# Nanobody substitutions against a Pseudomonas DUF1652 protein

The target was a DUF1652 domain-containing protein from Pseudomonas.

Target sequence: MFLSALELRNIVESSFLPKRCQCTLSPDLSMTVKVYSDNETDHLDLCVTGIDAHRLNGCREINHLIAELRTDLEHKTHSQLLSPKSKAH

Starting nanobody, numbered sequentially along the chain: QVQLQESGGGLVQAGGSLRLSCAASGIDSRRYSAAWYRQTPGKQRERIAIIYTNGDAEYVDSVKGRFTISRDDAKNTMYLQMNSLIPEDTAVYYCNLSRYFLKNGDGFWGRGTQVTVSS

Here is the predicted structure of the unmutated complex.
């Protein structure tokens, strides 16, 4: 199954709702996924670059990617909860 | 520093079973796809099994139904249960942790363990 770049981006971005997610795809099919915090504008909970979109050629492959990113997001969130004090305002 | 250490290889008669283990240190293996590869002399290393972060497993046809990949996240260890072994399974077996979808995501490799299946 072949997806358009727009379809691929829509699937990835919608997979993280209600969190805002930005998925960008470069001409060399390198993909970047950014997932933003619910609680603060412009704070990133996750940023993964260098994803090889050539490997994303079916629903099964896309589901495996999304699961990997969700695992990263959950790990990042737990780490931030364990170290909340490092920021000053 | 990250290290992957395979164990459980050796010599076994055809029809027998082995369980390979891969212990990871210096890394949280839960964030990676885990895979087993094998290589025979003069051939390219081939991936024979992978387990993704969601727990799905995939196998090449030549081992499907005979081999089972699994992981124990609490022990930071992955396994390959090999049943109904045949001489064609003779190879060096490598474990791998990778970000499978990254362009440069080959990740980390073990040193390999020899499996030899005699007839």
């Amino acid at each position: 199954m072949f997806l358009s770049a727009l379809e691929l981006r829509n699937i990835v971005e919608s997979s993280f709702l209600p969190k805002r997610c930005q998925c960008t795809l470069s001409p060399d099919l390198s993909m970047t996924v950014k997932v933003y915090s619910d609680n603060e504008t412009d704070h990133l909970d996750l940023c993964v670059t260098g994803i090889d979109a050539h490997r994303l050629n079916g629903c099964r492959e896309i589901n495996h990617l999304i699961a990997e990113l969700r695992t990263d997001l959950e790990h990042k969130t737990h780490s931030q909860l364990l170290s909340p004090k490092s920021k000053a305002h | 520093q990250v290290q992957l250490q395979e164990s459980g290889g050796g010599l076994v008669q055809a029809g027998g079973s082995l369980r390979l283990s891969c212990a990871a240190s210096g890394i949280d293996s839960r964030r990676y796809s885990a895979a087993w590869y094998r290589q025979t002399p003069g051939k390219q290393r081939e991936r024979i099994a992978i387990i993704y972060t969601n727990g799905d497993a995939e196998y090449v046809d030549s081992v499907k139904g005979r081999f089972t990949i699994s992981r124990d996240d609490a022990k930071n260890t992955m396994y390959l249960q090999m049943n109904s072994l045949i001489p064609e399974d003779t190879a060096v077996y490598y474990c791998n942790l990778s970000r499978y979808f990254l362009k440069n995501g080959d990740g980390f490799w073990g040193r390999g363990t020899q499996v030899t299946v005699s007839s």

All structures and binding effects described here were inferred by computation rather than measured.

## Trial 1: R31E, R99H and F101L

With R31E, R99H and F101L, the nanobody was predicted to bind far more weakly than the starting design, the initial reference. Binder Arg31 had formed a salt bridge with target Asp72, and binder Arg99 with target Glu68 and Asp72. Binder Phe101 had rested against target Leu56, His64 and Leu65. The variant could not be placed reliably, but lost charge pairing and reduced hydrophobic contact were plausible causes.

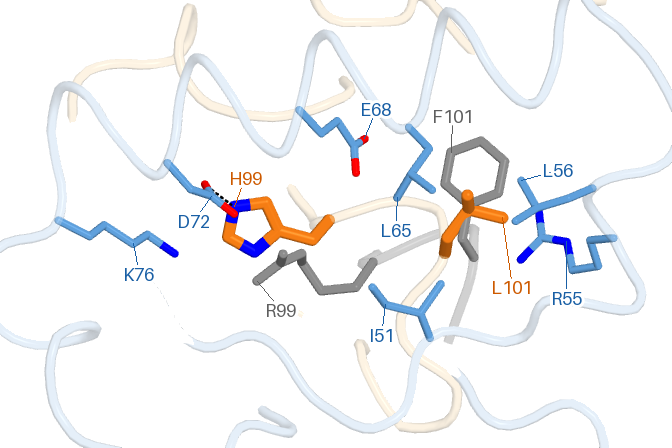
F101L and R99H, with old side chains gray, new ones orange and target residues, including Leu56, Leu65, Glu68 and Asp72, blue. In every panel, a dashed line is a polar contact in that particular model; some don't hold up in repeat predictions, and the text doesn't count them.

## Trial 2: R31D, R99G and Y100F

Combining R31D, R99G and Y100F gave much weaker predicted binding. Both arginines facing the target's acidic patch were again removed, while binder Tyr100, which had lain against target Arg55, lost its hydroxyl. No dependable pose emerged, so blaming the charge changes remained an inference.

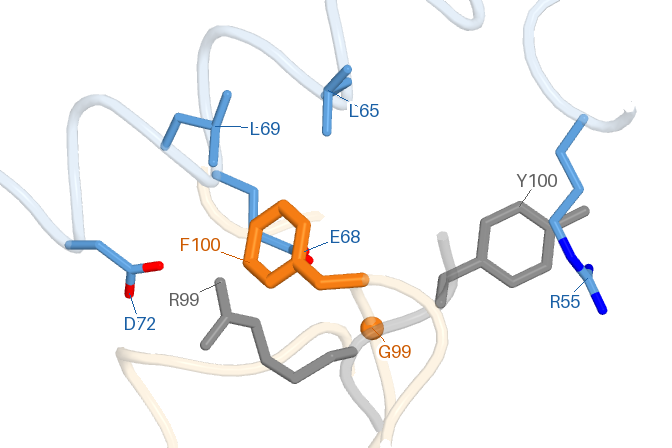
Y100F and R99G, overlaid on the reference pose, near target Arg55, Glu68 and Asp72.

## Trial 3: R31Y and D56S

The R31Y and D56S variant was predicted to bind more weakly. It gave up the charge that paired with target Asp72, along with the binder carboxylate that hydrogen-bonded to target His64. Either loss could have mattered, and the new contacts were uncertain.

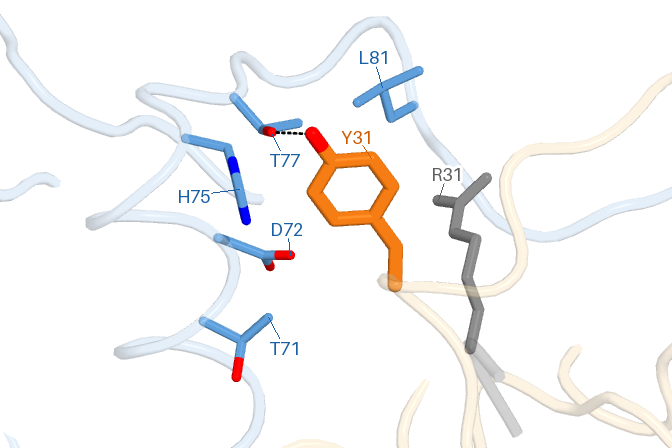
R31Y beside target Thr71, Asp72 and His75.

## Trial 4: R30D and Y100I

R30D and Y100I together tightened predicted binding, and both entered the reference. Binder Arg30 had only grazed target Thr71, whereas the aspartate hydrogen-bonded to target His75 and lay against it. Binder Asp28 also gained contact with that histidine. At binder position 100, tyrosine packing against target Arg55 gave way to a hydrogen bond from the isoleucine backbone. Neither substitution could be credited separately.

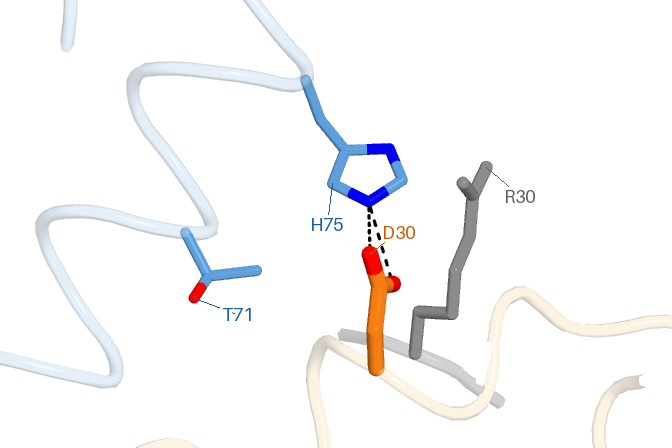
R30D near target Thr71 and His75.

## Trial 5: I100Y and F101P

Predicted binding fell sharply with I100Y and F101P, and no reliable complex was obtained. Binder Phe101 had made a backbone-to-backbone hydrogen bond with target Asp52 while nestling among target Leu56, Glu61, His64 and Leu65. Proline lacks both an amide hydrogen and an aromatic ring, which may have compounded the reversion at position 100.

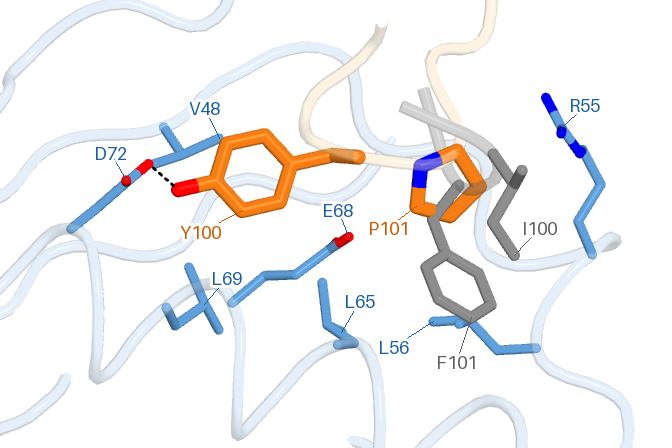
F101P and I100Y among target Arg55, Leu56, Leu65 and Glu68.

## Trial 6: D28S

D28S left predicted binding essentially unchanged and was not kept. Binder Asp28 had packed against and hydrogen-bonded to target His75, which serine scarcely reached. That contact seemed dispensable, perhaps because binder Asp30 also engaged the histidine.

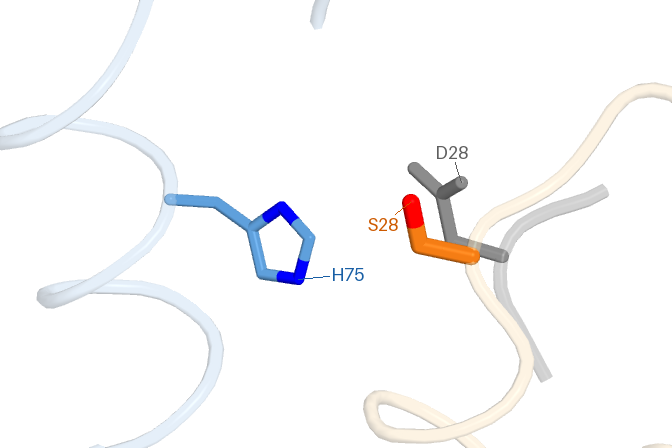
D28S next to target His75.

## Trial 7: Y52F and E58D

A design carrying Y52F and E58D was predicted to bind more tightly and became the reference. Binder Phe52 stayed against target His64, and the shorter Asp58 preserved the salt bridge to target Arg60. Binder Asp56 now also paired with that arginine, while binder Asn54 lost contact with target Ala67. Better charge pairing may have explained the gain.

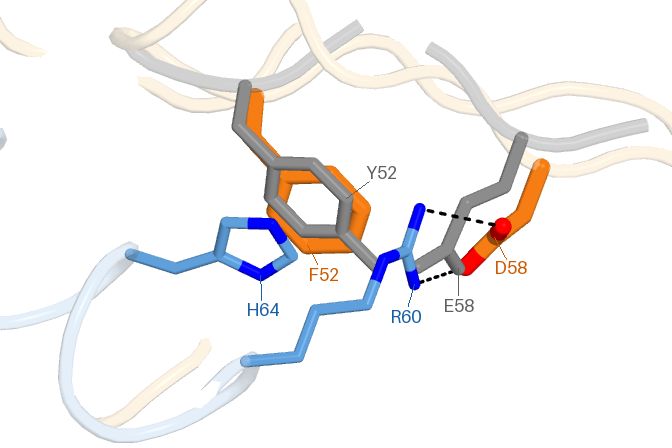
E58D and Y52F with target Arg60 and His64.

## Trial 8: F52Y, T53V and A57T

Tighter binding was predicted for F52Y, T53V and A57T, and all were carried forward. The binder's restored Tyr52 still lay against target His64. Binder Val53 gave up threonine's hydrogen bond to the target Glu68 backbone but packed against both Ala67 and Glu68, a reasonable fit for a small nonpolar group. The backbone of binder Thr57 hydrogen-bonded to target Arg60, which alanine had only brushed.

Elsewhere, binder Phe101 gained packing against target Arg55, and binder Arg99 lost its packing against target Glu68. The individual contributions were unresolved.

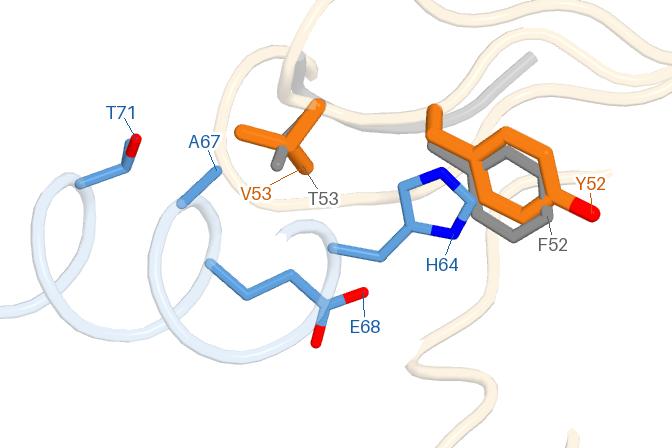
T53V and F52Y alongside target His64, Ala67 and Glu68.

## Trial 9: R31Y

On its own, R31Y weakened predicted binding. The tyrosine touched target Thr71, Asp72 and His75 and hydrogen-bonded to the histidine, but could not replace arginine's salt bridge to Asp72. Binder Asp28 also lost its packing on that histidine, and binder Asp30 its hydrogen bond. Positive charge appeared more useful here than an aromatic ring.

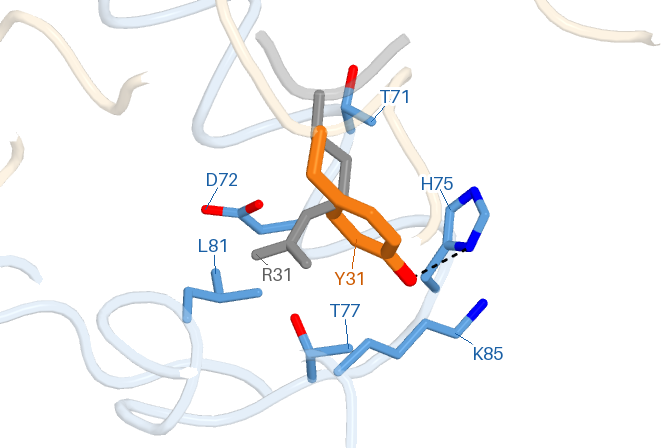
R31Y among target Thr71, Asp72, His75 and Thr77.

## Trial 10: F101Y

The F101Y variant was predicted to bind more tightly and took over as the reference. Binder Tyr101 kept the backbone bond to target Asp52 and the packing against target Arg55, Leu56, Glu61, His64 and Leu65. It added a hydrogen bond to His64, suggesting that the hydroxyl found a polar partner without disturbing the ring's fit.

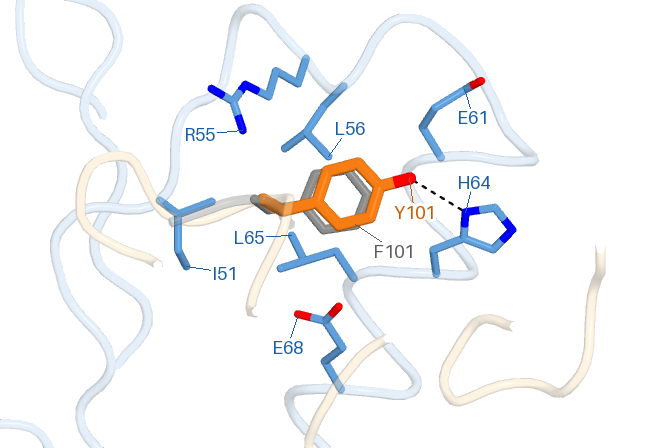
F101Y surrounded by target Arg55, Leu56, Glu61, His64 and Leu65.

## Trial 11: D30R and Y101F

The reversions D30R and Y101F led to weaker predicted binding. Binder Arg30 lost aspartate's hydrogen bond to target His75 and merely skimmed target Thr71. Binder Phe101 retained its packing but lost the hydrogen bond to target His64. Given trial 10, the missing hydroxyl probably contributed.

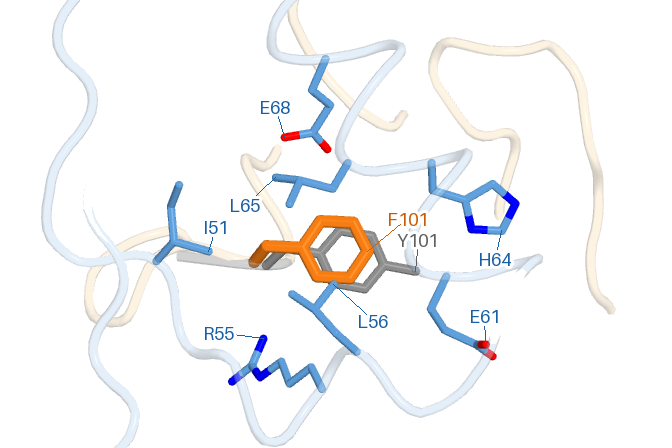
Y101F near target Leu56, Glu61, His64 and Leu65.

## Trial 12: D30S and V53P

With D30S and V53P, the binder was expected to hold the target more weakly. Its Ser30 made only marginal contact with target Thr71 and His75, losing aspartate's hydrogen bond. Binder Pro53 covered target Ala67 and Glu68 as valine had, although its constrained backbone could have carried a separate cost.

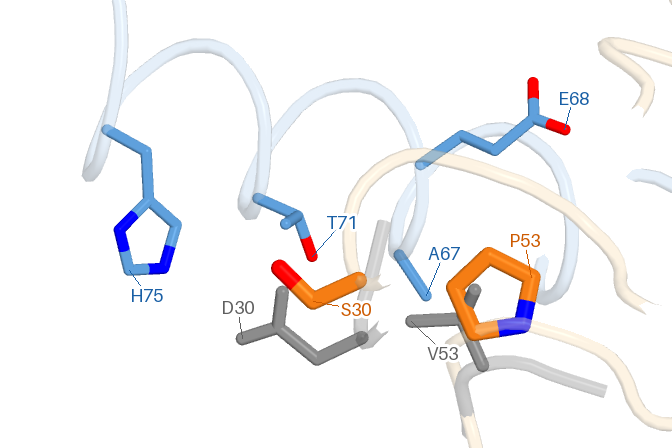
V53P and D30S with target Ala67, Glu68, Thr71 and His75.

## Trial 13: D28T, D30R and I100Y

Modelled binding weakened with D28T, D30R and I100Y. Binder Arg30 found a salt bridge to target Glu74, and binder Tyr100 added packing against target Arg55 while keeping the backbone bond. However, binder positions 28 and 30 both stopped hydrogen-bonding to target His75, which may have outweighed those additions.

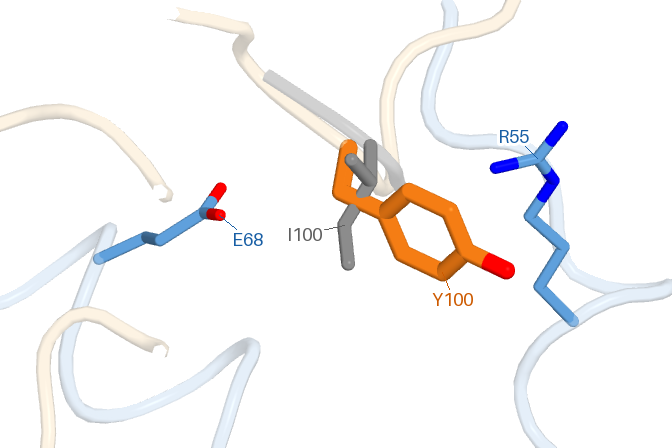
I100Y beside target Arg55 and Glu68.

## Trial 14: D30T and N104L

The pairing of D30T and N104L was predicted to bind more weakly. Binder position 104 had no stable target contact before or after, while binder Thr30 and Asp28 lost their hold on target His75. The nanobody shifted: its Tyr101 lost the backbone bond to target Asp52, and its Ile100 and Tyr101 backbones bonded to target Glu68. Either substitution could have prompted this apparently poorer arrangement.

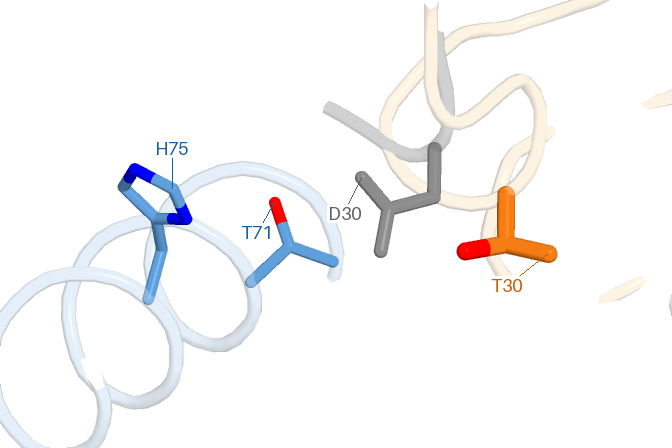
D30T near target Thr71 and His75.

## Trial 15: S33R and D58Q

S33R with D58Q produced a large drop in predicted affinity. Binder Arg33, like serine, hardly reached target Glu68, and neutral Gln58 lost the salt bridge to target Arg60. Hydrogen bonds from binder Thr57, Ile100 and Tyr101 to target Arg60, Arg55 and His64, respectively, also disappeared, and Ile100 instead met target His64 and Glu68. Lost charge pairing, added bulk or both may have unsettled the interface.

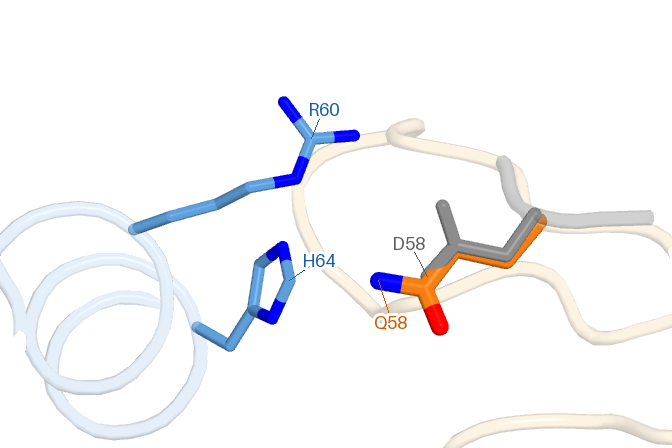
D58Q with target Arg60 and His64.

## Trial 16: R31Y

Retried in the reference containing Tyr101, R31Y again gave weaker predicted binding. The tyrosine exchanged the salt bridge to target Asp72 for a hydrogen bond to target His75 and lost packing against target Thr71 and Thr77. Binder Asp28 also stopped packing against the histidine. This reinforced the case for arginine.

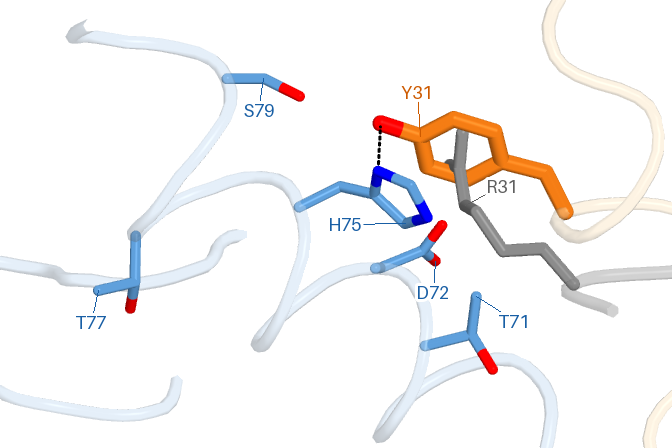
R31Y alongside target Thr71, Asp72, His75 and Thr77.

## Trial 17: S33L and D56Y

Far weaker binding was predicted for S33L with D56Y, and the variant's placement was uncertain. Binder Ser33 had lightly touched target Glu68, while binder Asp56 had paired with target Arg60 and hydrogen-bonded to target His64. Removing that charge or crowding either position could have been responsible.

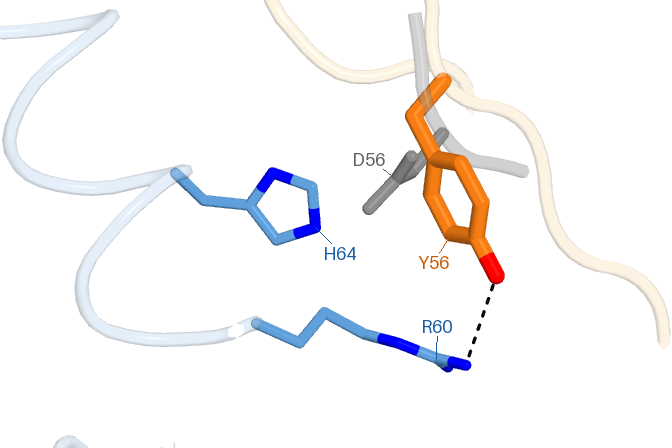
D56Y beside target Arg60 and His64.

## Trial 18: Y52T

Y52T alone made predicted binding much weaker. Threonine still contacted target His64, binder Asn54 regained target Ala67, and the backbone of binder Leu102 bonded to target Arg55. These contacts did not explain the drop, although a small side chain may cover the histidine less well than a ring.

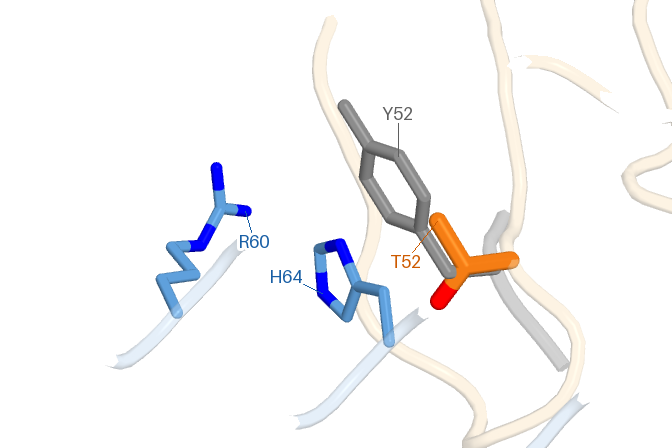
Y52T near target Arg60 and His64.

## The design with R30D, T53V, A57T, E58D, Y100I and F101Y

The reference from trial 10 was the best overall. It was predicted to bind far more tightly than the starting nanobody, with a confidently modelled interface.

Final sequence: QVQLQESGGGLVQAGGSLRLSCAASGIDSDRYSAAWYRQTPGKQRERIAIIYVNGDTDYVDSVKGRFTISRDDAKNTMYLQMNSLIPEDTAVYYCNLSRIYLKNGDGFWGRGTQVTVSS

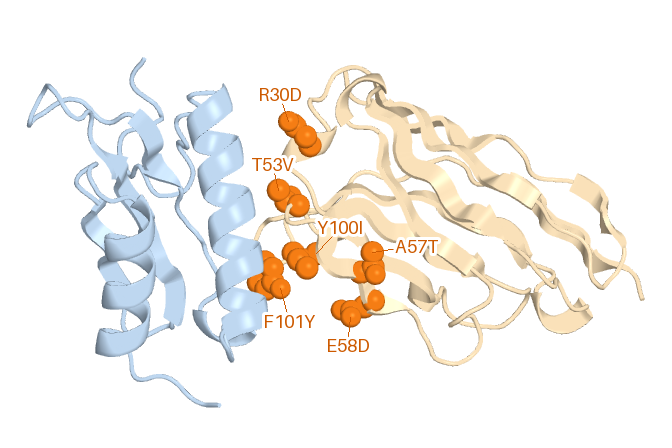
The final complex, with the target pale blue, the binder pale orange and side chains differing from the start as orange spheres.

## What this target wants from a binder

The predictions favored aromatic side chains around target His64. Binder position 101 did best with tyrosine, which combined hydrophobic packing, a hydrogen bond to that histidine and a backbone bond to target Asp52. At binder position 52, both tyrosine and phenylalanine appeared in improved designs.

They also favored complementary charges on either side: binder Arg31 and Arg99 facing the target's Glu68 and Asp72 patch, and binder Asp56 and Asp58 facing target Arg60. Of these, only position 31 was tested alone. Combined substitutions likewise supported binder Asp30 as a hydrogen-bond partner for target His75, nonpolar Val53 against target Ala67, and Thr57 and Ile100 bonding through their backbones to target arginines. Binder Leu102 and Lys103, never varied, contacted the target loop from Gly50 to Asp52, with the lysine also pairing with the target's own Asp28.

The clearest substitutions to avoid were Y52T and R31Y. With less certainty, the predictions disfavored replacing binder Asp30 or Arg99, neutralizing positions 56 or 58, enlarging Ser33, and putting leucine or proline at position 101.